Designing a nanobody against an HTH domain-containing protein from Anaerostipes

The site on this Anaerostipes HTH domain-containing protein mixes oily leucine, methionine and phenylalanine side chains with charged groups of both signs. A binder must cover the hydrophobic surface without stranding polar atoms that have given up their water. All structures and binding outcomes here are computed predictions, not measurements.

Target sequence: MKRRSTEIMQAILRSKENDISAKQFMSRYDISRRTLKNDINEINDFLKTISMEEILITEDGSFKFGGGCLTEKQ

Starting nanobody: QVQLVESGGGLVQPGGSLRLSCAASRSVSRFAYIGWYRQAPGKERESVASHEVLSPTEYADSVKGRFTISRDNAKNTVYLQMNSLKPEDTAVYYCTTREMLRRGNSWGQGTQVTVSS

Backbone model:
């Protein structure tokens, strides 16, 4: 997984102060929404391997849980 | 905030086993952190078991090898398996979690475990 995707994933998993947004990441890394969506897809592939719920970007640039099927974890 | 309800506590003899359950109002597959704390009368609340995603599971030295934290996505529940129980394990046990994308921990109301002859 790319370094940027790893950093975004760690922020999603360890955020303690404020909700996080797609716009914050796009500004921080100077990337398009399409590029961020590709990063989130890579993160979601990893989240599935550890039985965590996938993340979706909303139209307004927030994140939400996808509510999809998840594999059972140990 | 997610609602957590602990169950499975009770009276058990030394050497016995109990499994505590923590039923969650949201999917446990969203929890980046799960933990169990306990508080005995007159003592401070202490961490018993915890797991942050991408980190090793942590246990208090006094429970290592006897207690196991886990989660079951299908049942939407966090567990604490307690084996080889001792009188010193007598306490109110609390479940705690933190969701991905959210700040702060949620806590349950606790379940009493009493280990006595």
């Amino acid at each position: 997984m790319k370094r940027r995707s790893t950093e975004i994933m760690q922020a999603i998993l360890r955020s303690k102060e404020n909700d996080i947004s797609a716009k914050q990441f796009m500004s921080r890394y100077d990337i398009s929404r399409r590029t961020l969506k590709n990063d989130i897809n890579e993160i979601n592939d990893f989240l599935k391997t550890i039985s965590m719920e996938e993340i979706l970007i909303t139209e307004d640039g927030s994140f939400k849980f996808g509510g999809g099927c998840l594999t059972e974890k140990q | 905030q997610v609602q957590l309800v602990e169950s499975g506590g009770g009276l058990v003899q030394p050497g016995g086993s109990l499994r505590l359950s923590c039923a969650a109002s949201r999917s446990v597959s969203r929890f980046a952190y799960i933990g169990w704390y306990r508080q005995a009368p007159g003592k401070e609340r202490e961490s018993v078991a915890s797991h942050e995603v991408l980190s090793p599971t942590e246990y208090a030295d006094s429970v290592k090898g006897r207690f196991t934290i886990s989660r079951d996505n299908a049942k939407n529940t966090v567990y604490l398996q307690m084996n080889s129980l001792k009188p010193e394990d007598t306490a109110v046990y609390y479940c705690t979690t933190r969701e991905m994308l959210r700040r702060g921990n949620s806590w349950g109301q606790g379940t009493q475990v009493t280990v006595s002859s």

Residues are numbered sequentially along each chain, not by an antibody scheme. Mutations are always in the nanobody, whose binding loops are CDR1, CDR2 and CDR3.

With arginine in place of Ser27 in CDR1 and isoleucine in place of Thr57 in CDR2, the mutant is predicted to outperform the starting design. Serine only grazes the target's Glu53, whereas the long, positive arginine forms a salt bridge with it and lies against Glu72. Position 57 makes no lasting contact either way, so arginine is the likelier cause. The binder's Glu52 loses its salt bridge to target Arg14. Both mutations are kept.

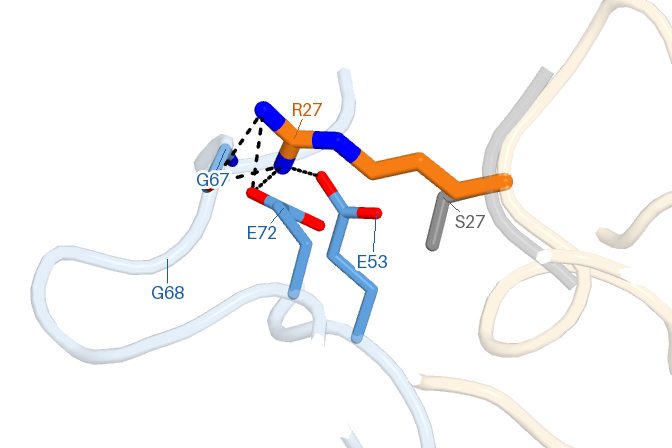
Arginine in place of Ser27 near target Glu53 and Glu72, with the old side chain gray, the new one orange and target residues blue. In every panel, a dashed line is a polar contact in that particular model; some don't hold up in repeat predictions, and the text doesn't count them.

Next to the best design so far, a CDR3 mutant with isoleucine in place of Arg98 and glycine in place of Glu99 is predicted to bind far worse. No reliable complex emerges. Isoleucine cannot reproduce arginine's hydrogen bond to the backbone of target Leu13, and glycine removes a side chain that rests on target Phe65. Either loss could matter.

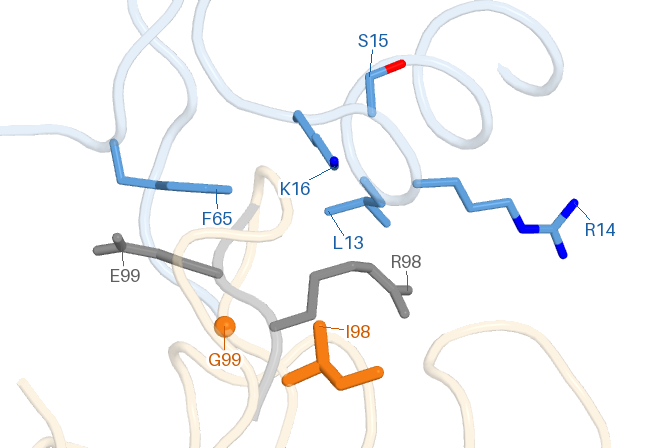
Isoleucine in place of Arg98 and glycine in place of Glu99, with target Leu13 and Phe65.

With leucine in place of Met100 and serine in place of Gly104, both in CDR3, computed binding comes out weaker. Methionine fits against the target's Ile12, Leu13, Met52 and Phe65. Leucine, shorter and branched, misses Ile12, which may explain the decline, since neither residue at 104 holds a contact.

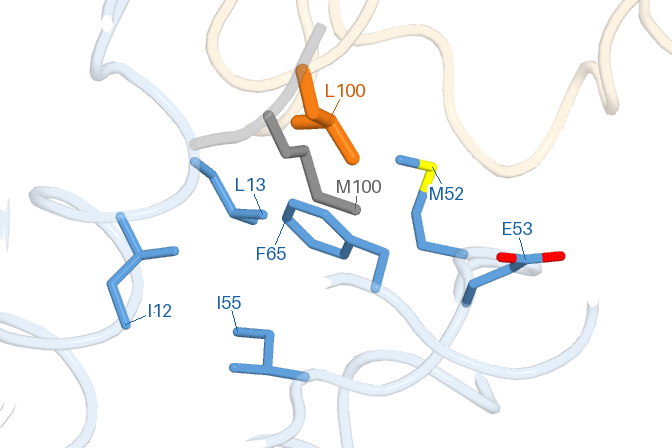
Leucine in place of Met100, with target Ile12, Leu13, Met52 and Phe65.

The model estimates that serine in place of Arg27, together with leucine in place of Met100, greatly diminishes binding. The salt bridge to target Glu53 disappears, leucine again misses Ile12, and the binder's Ala32 leaves target Leu13. This fall is steeper than that of the previous Leu100 mutant, suggesting that Arg27 contributes.

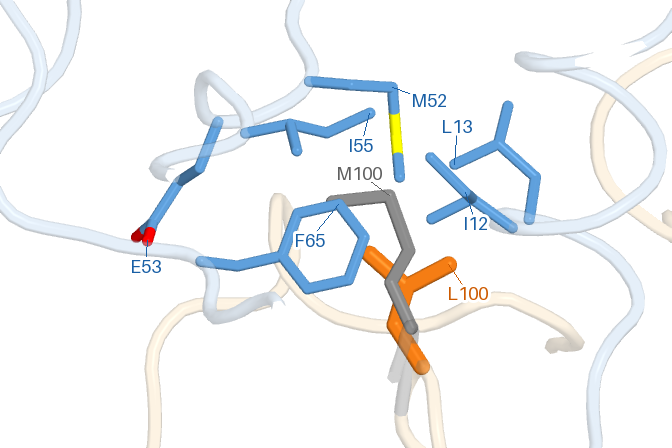
Leucine in place of Met100, with target Ile12, Leu13, Ile55 and Phe65.

If tyrosine goes in place of Phe31 in CDR1 and alanine in place of Leu101 in CDR3, the best design so far is expected to remain much the better binder. The mutant cannot be placed with confidence. Phe31 only brushes target Met52, but Leu101 nestles among target Ile12, Ile55, Phe63, Lys64 and Phe65, a surface that alanine's methyl group is probably too small to cover.

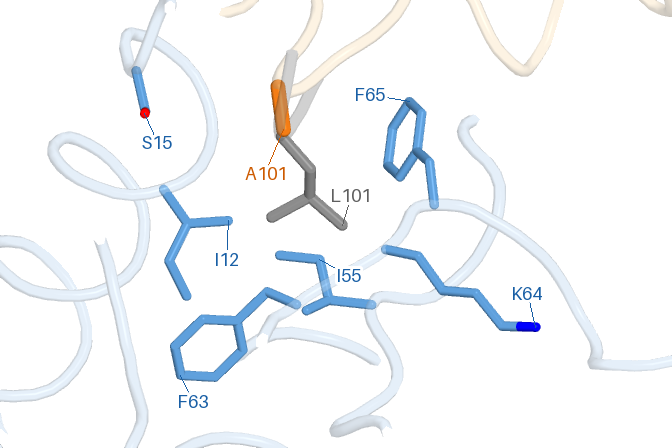
Alanine in place of Leu101, with target Ile12, Phe63 and Phe65.

Next to the best design so far, a CDR1 mutant with asparagine in place of Ser29 and threonine in place of Arg30 is predicted to bind better. Asparagine retains serine's contact with target Met52 and its main-chain hydrogen bond to Glu53, and adds a side-chain hydrogen bond to that glutamate. Threonine gives up arginine's salt bridge but still touches Glu53 and Phe65. The binder's Met100 gains contact with target Glu53 and Ile55, while Leu101 leaves Lys64. A closer fit may outweigh the lost charge pair, and both mutations are carried forward.

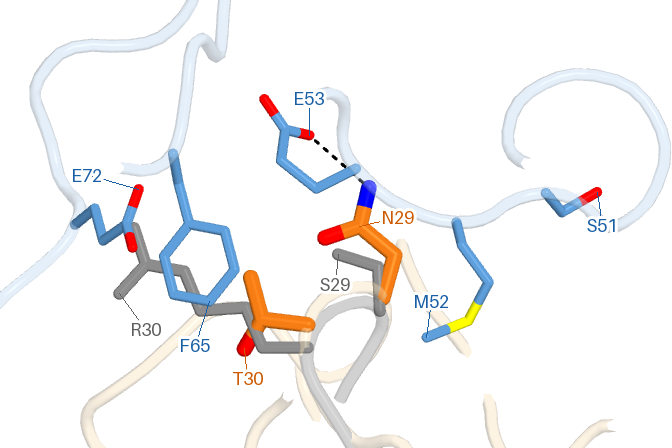
Asparagine in place of Ser29 and threonine in place of Arg30, with target Met52, Glu53 and Phe65.

With tryptophan in place of Thr30 and leucine in place of Arg98, predicted binding comes out far weaker. There is no dependable structure to inspect. The large indole may crowd target Glu53 and Phe65, and leucine, like isoleucine earlier, has no side-chain donor for the backbone of target Leu13.

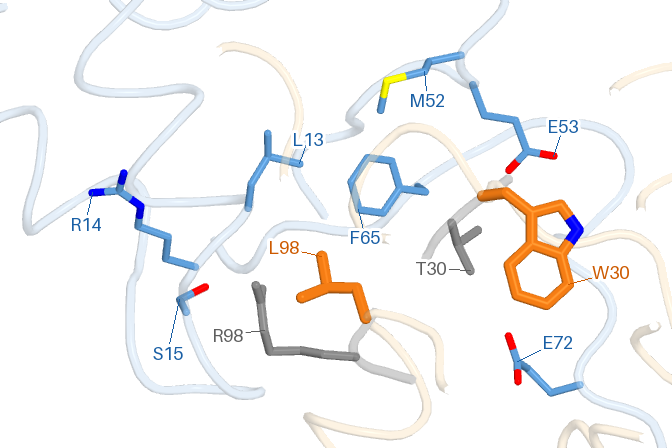
Tryptophan in place of Thr30 and leucine in place of Arg98, with target Leu13, Glu53 and Phe65.

The model estimates that leucine in place of Arg26 in CDR1, with phenylalanine in place of Leu101, sharply reduces binding. The mutant's placement is uncertain. Arg26 only skims target Glu72 and Lys73, while Leu101 sits among hydrophobic residues and shares a main-chain hydrogen bond with target Ile12. Phenylalanine preserves the oily character but changes the shape, and the blame cannot be assigned.

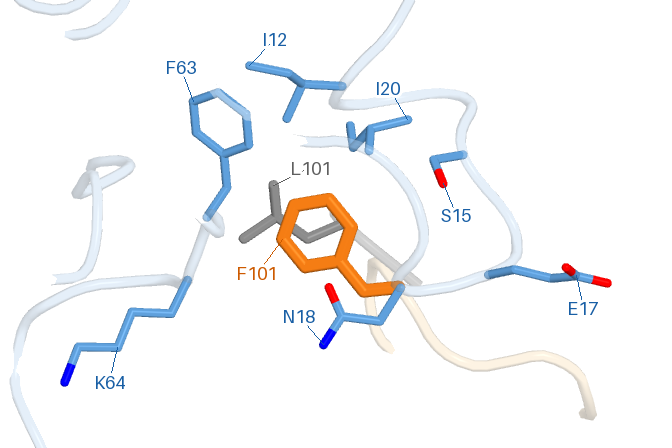
Phenylalanine in place of Leu101, with target Ile12, Ser15 and Phe63.

If phenylalanine goes in place of Asn29 and methionine in place of Ala32, both in CDR1, the best design so far is expected to stay well ahead. No convincing complex forms. Phenylalanine cannot make asparagine's side-chain hydrogen bond to target Glu53, and methionine may be too long for the spot alanine occupies against target Leu13.

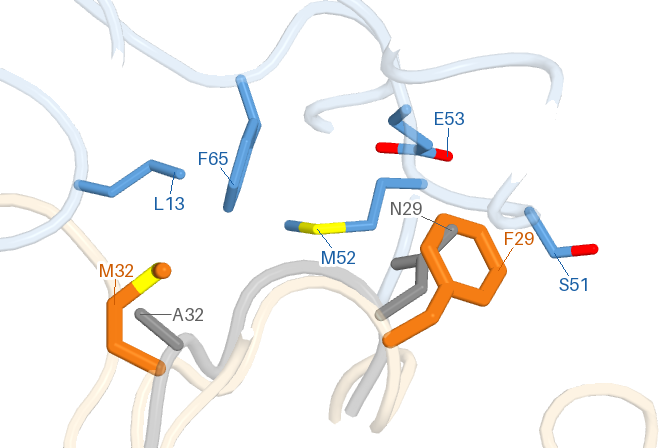
Phenylalanine in place of Asn29 and methionine in place of Ala32, with target Leu13, Met52 and Glu53.

Next to the best design so far, the mutant with glutamine in place of Asn29 and proline in place of Glu99 is predicted to bind far worse. Its position on the target is unresolved. Glutamine's extra carbon could carry the amide past target Glu53, while proline restricts the CDR3 backbone where glutamate leans on target Phe65.

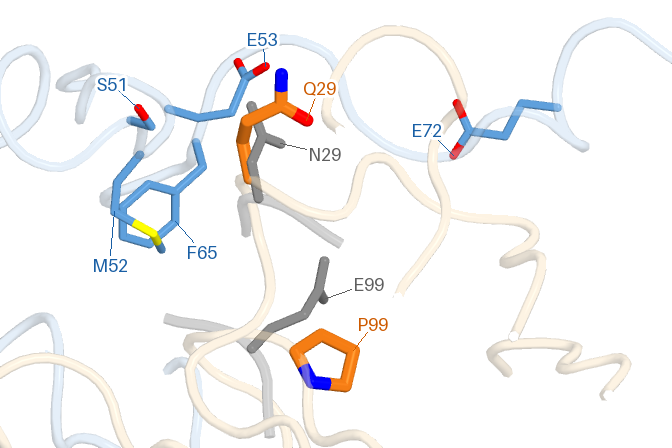
Glutamine in place of Asn29 and proline in place of Glu99, with target Glu53 and Phe65.

With glutamate in place of Arg26 and tyrosine in place of Glu52 in CDR2, computed binding comes out much weaker. No trustworthy arrangement is found. Arg26 lies lightly against target Glu72 and Lys73, and binder Glu52 against target Leu13 and Arg14. Such faint contacts do not explain the result.

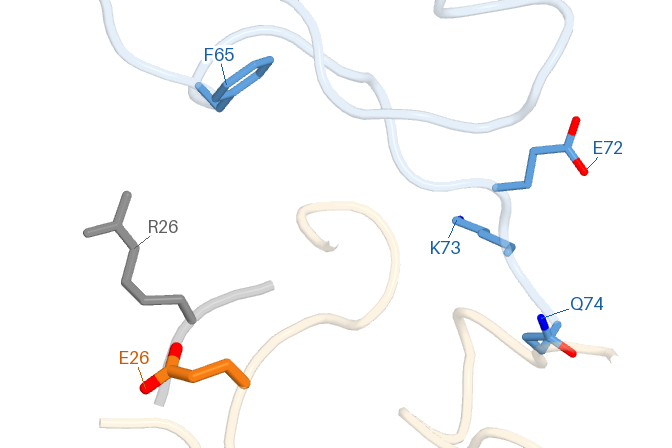
Glutamate in place of Arg26, with target Glu72 and Lys73.

The model estimates that glycine in place of Glu99, with leucine in place of Met100, severely weakens binding. The mutant has no well-defined bound position. Glu99 rests on target Phe65, and Met100 now spans target Leu13, Leu47, Met52, Glu53, Ile55 and Phe65. Glycine may loosen the loop just where leucine shortens its reach.

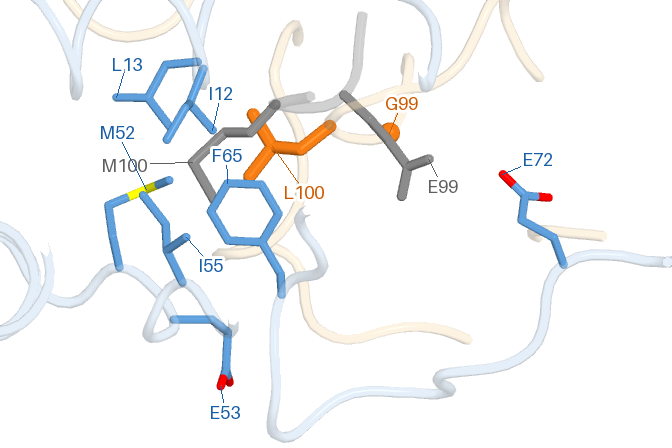
Glycine in place of Glu99 and leucine in place of Met100, with target Leu13, Met52 and Phe65.

If valine goes in place of Ala32 and tyrosine in place of Leu101, the best design so far is expected to be outperformed by a wide margin. The nanobody shifts on the target, and position 32 moves from target Leu13 to Phe65. Tyrosine exchanges leucine's main-chain hydrogen bond to target Ile12 for one to Ser15, and lies along Ser15, Glu17, Asn18 and Phe63. It also hydrogen-bonds to the backbone of Phe63, presumably through the hydroxyl that phenylalanine lacks.

Elsewhere, the binder's Met100 trades target Leu13 for Lys64, and Leu54 trades Phe46 for Met9. Arg98 loses its hydrogen bond and ends up near the like-charged target Lys16. Both mutations are kept, and they share the credit because neither is tested alone.

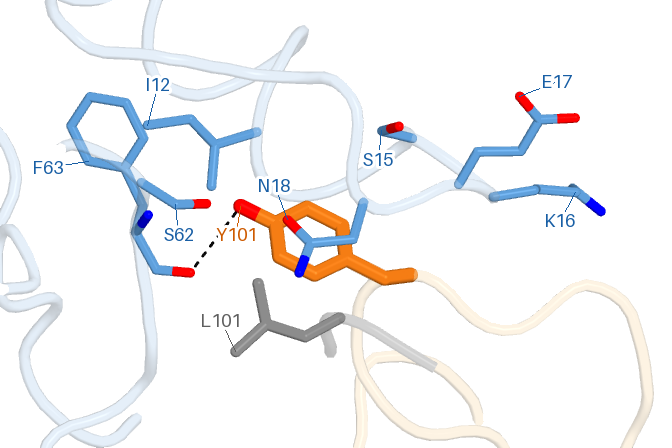
Tyrosine in place of Leu101, with target Ser15, Glu17, Asn18 and Phe63, and the old binder laid onto the new pose.

Next to the best design so far, the mutant with leucine in place of Val32 and tyrosine in place of Arg102 in CDR3 is predicted to bind far worse. Leucine reaches target Leu13 as well as Phe65, but the binder's Met100 loses target Lys64. Position 102 stays marginal near target Lys16. The larger leucine may disturb the fit, though the contacts hardly account for so large a drop.

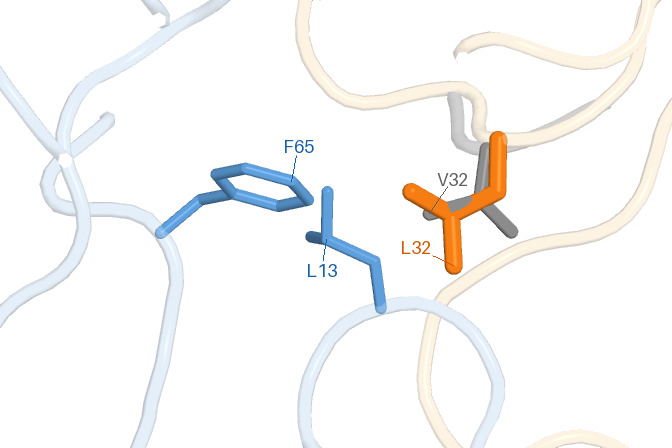
Leucine in place of Val32, with target Leu13 and Phe65.

With isoleucine in place of Leu54 in CDR2 and lysine in place of Arg98, predicted binding comes out about equal. Isoleucine covers the same helical target residues, Met9, Gln10 and Leu13, and adds Arg14. Lysine holds no lasting contact, easing the like-charge approach to target Lys16. The binder's Glu52 regains its salt bridge to Arg14, but Asn29 loses its side-chain hydrogen bond to target Glu53. Gains and losses appear to cancel, and neither mutation is kept.

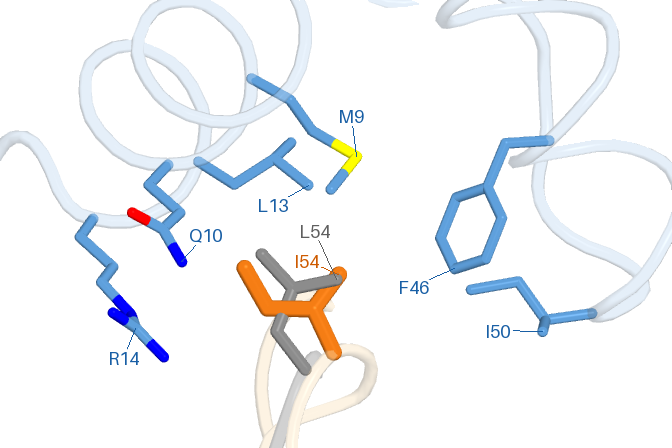
Isoleucine in place of Leu54, with target Met9, Gln10, Leu13 and Arg14.

The model estimates that valine in place of Thr30, with leucine in place of Phe31, strongly diminishes binding. No credible complex results. Valine has threonine's shape but lacks its hydroxyl beside target Glu53. Phe31 scarcely meets target Met52, so any role for its ring may lie in supporting CDR1.

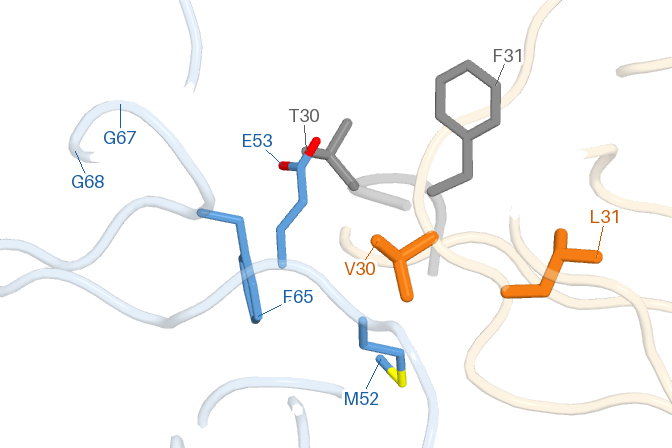
Valine in place of Thr30 and leucine in place of Phe31, with target Met52, Glu53 and Phe65.

If threonine goes in place of Asn29 and histidine in place of Arg98, the best design so far is expected to remain far superior. Threonine preserves the hydrogen bonding to target Glu53 and also touches Ser51, while histidine just grazes target Ser15 and Lys16. The damage seems to lie elsewhere: the binder's Tyr101 and framework Asn73 lose their hydrogen bonds to the backbone of target Phe63 and Ser51, respectively, and Val53 leaves target Leu13.

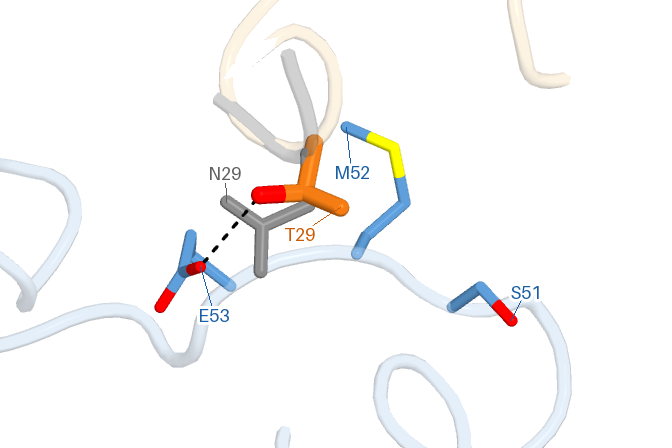
Threonine in place of Asn29, with target Ser51, Met52 and Glu53.

The best design overall carries Arg27, Asn29, Thr30, Val32, Ile57 and Tyr101. Its interface is confidently modelled, and it is predicted to bind far better than the starting nanobody.

Final nanobody: QVQLVESGGGLVQPGGSLRLSCAASRRVNTFVYIGWYRQAPGKERESVASHEVLSPIEYADSVKGRFTISRDNAKNTVYLQMNSLKPEDTAVYYCTTREMYRRGNSWGQGTQVTVSS

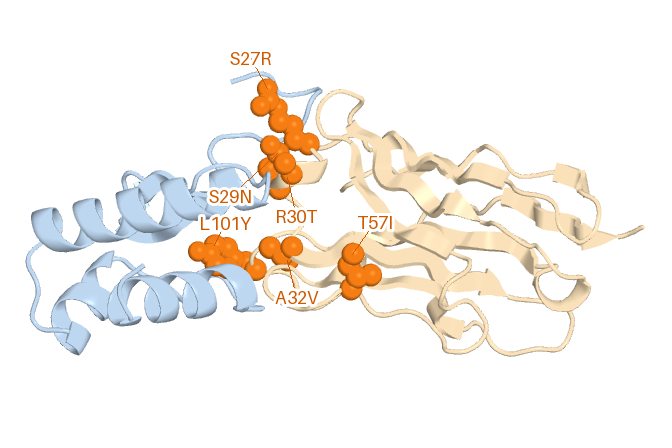
The final complex, with the target pale blue, the binder pale orange and side chains that differ from the start as orange spheres.

The predictions favor a binder that combines fitted hydrophobic contacts with hydrogen bonds to the target's backbone. Around target Glu53, they favor a long positive side chain at binder position 27, asparagine at 29 and a small polar residue at 30. Target Phe65 suits compact valine at 32 and flexible methionine at 100, while the helix bearing Met9 and Leu13 suits aliphatic residues at 53 and 54. Tyrosine at 101, accompanied by Val32, links target Ser15 and Phe63, and the binder's Arg103 pairs with target Glu17.

Because mutations come in pairs, the warnings are tentative. The predictions disfavor side chains larger than valine at binder position 32, hydrophobic replacements at 29 and 30, leucine at 100, alanine at 101, glycine or proline at 99, and loss of the positive charge at 98. Even the lightly engaged Arg26 and Phe31 are best left in place, since every mutant that alters either is predicted to bind far worse.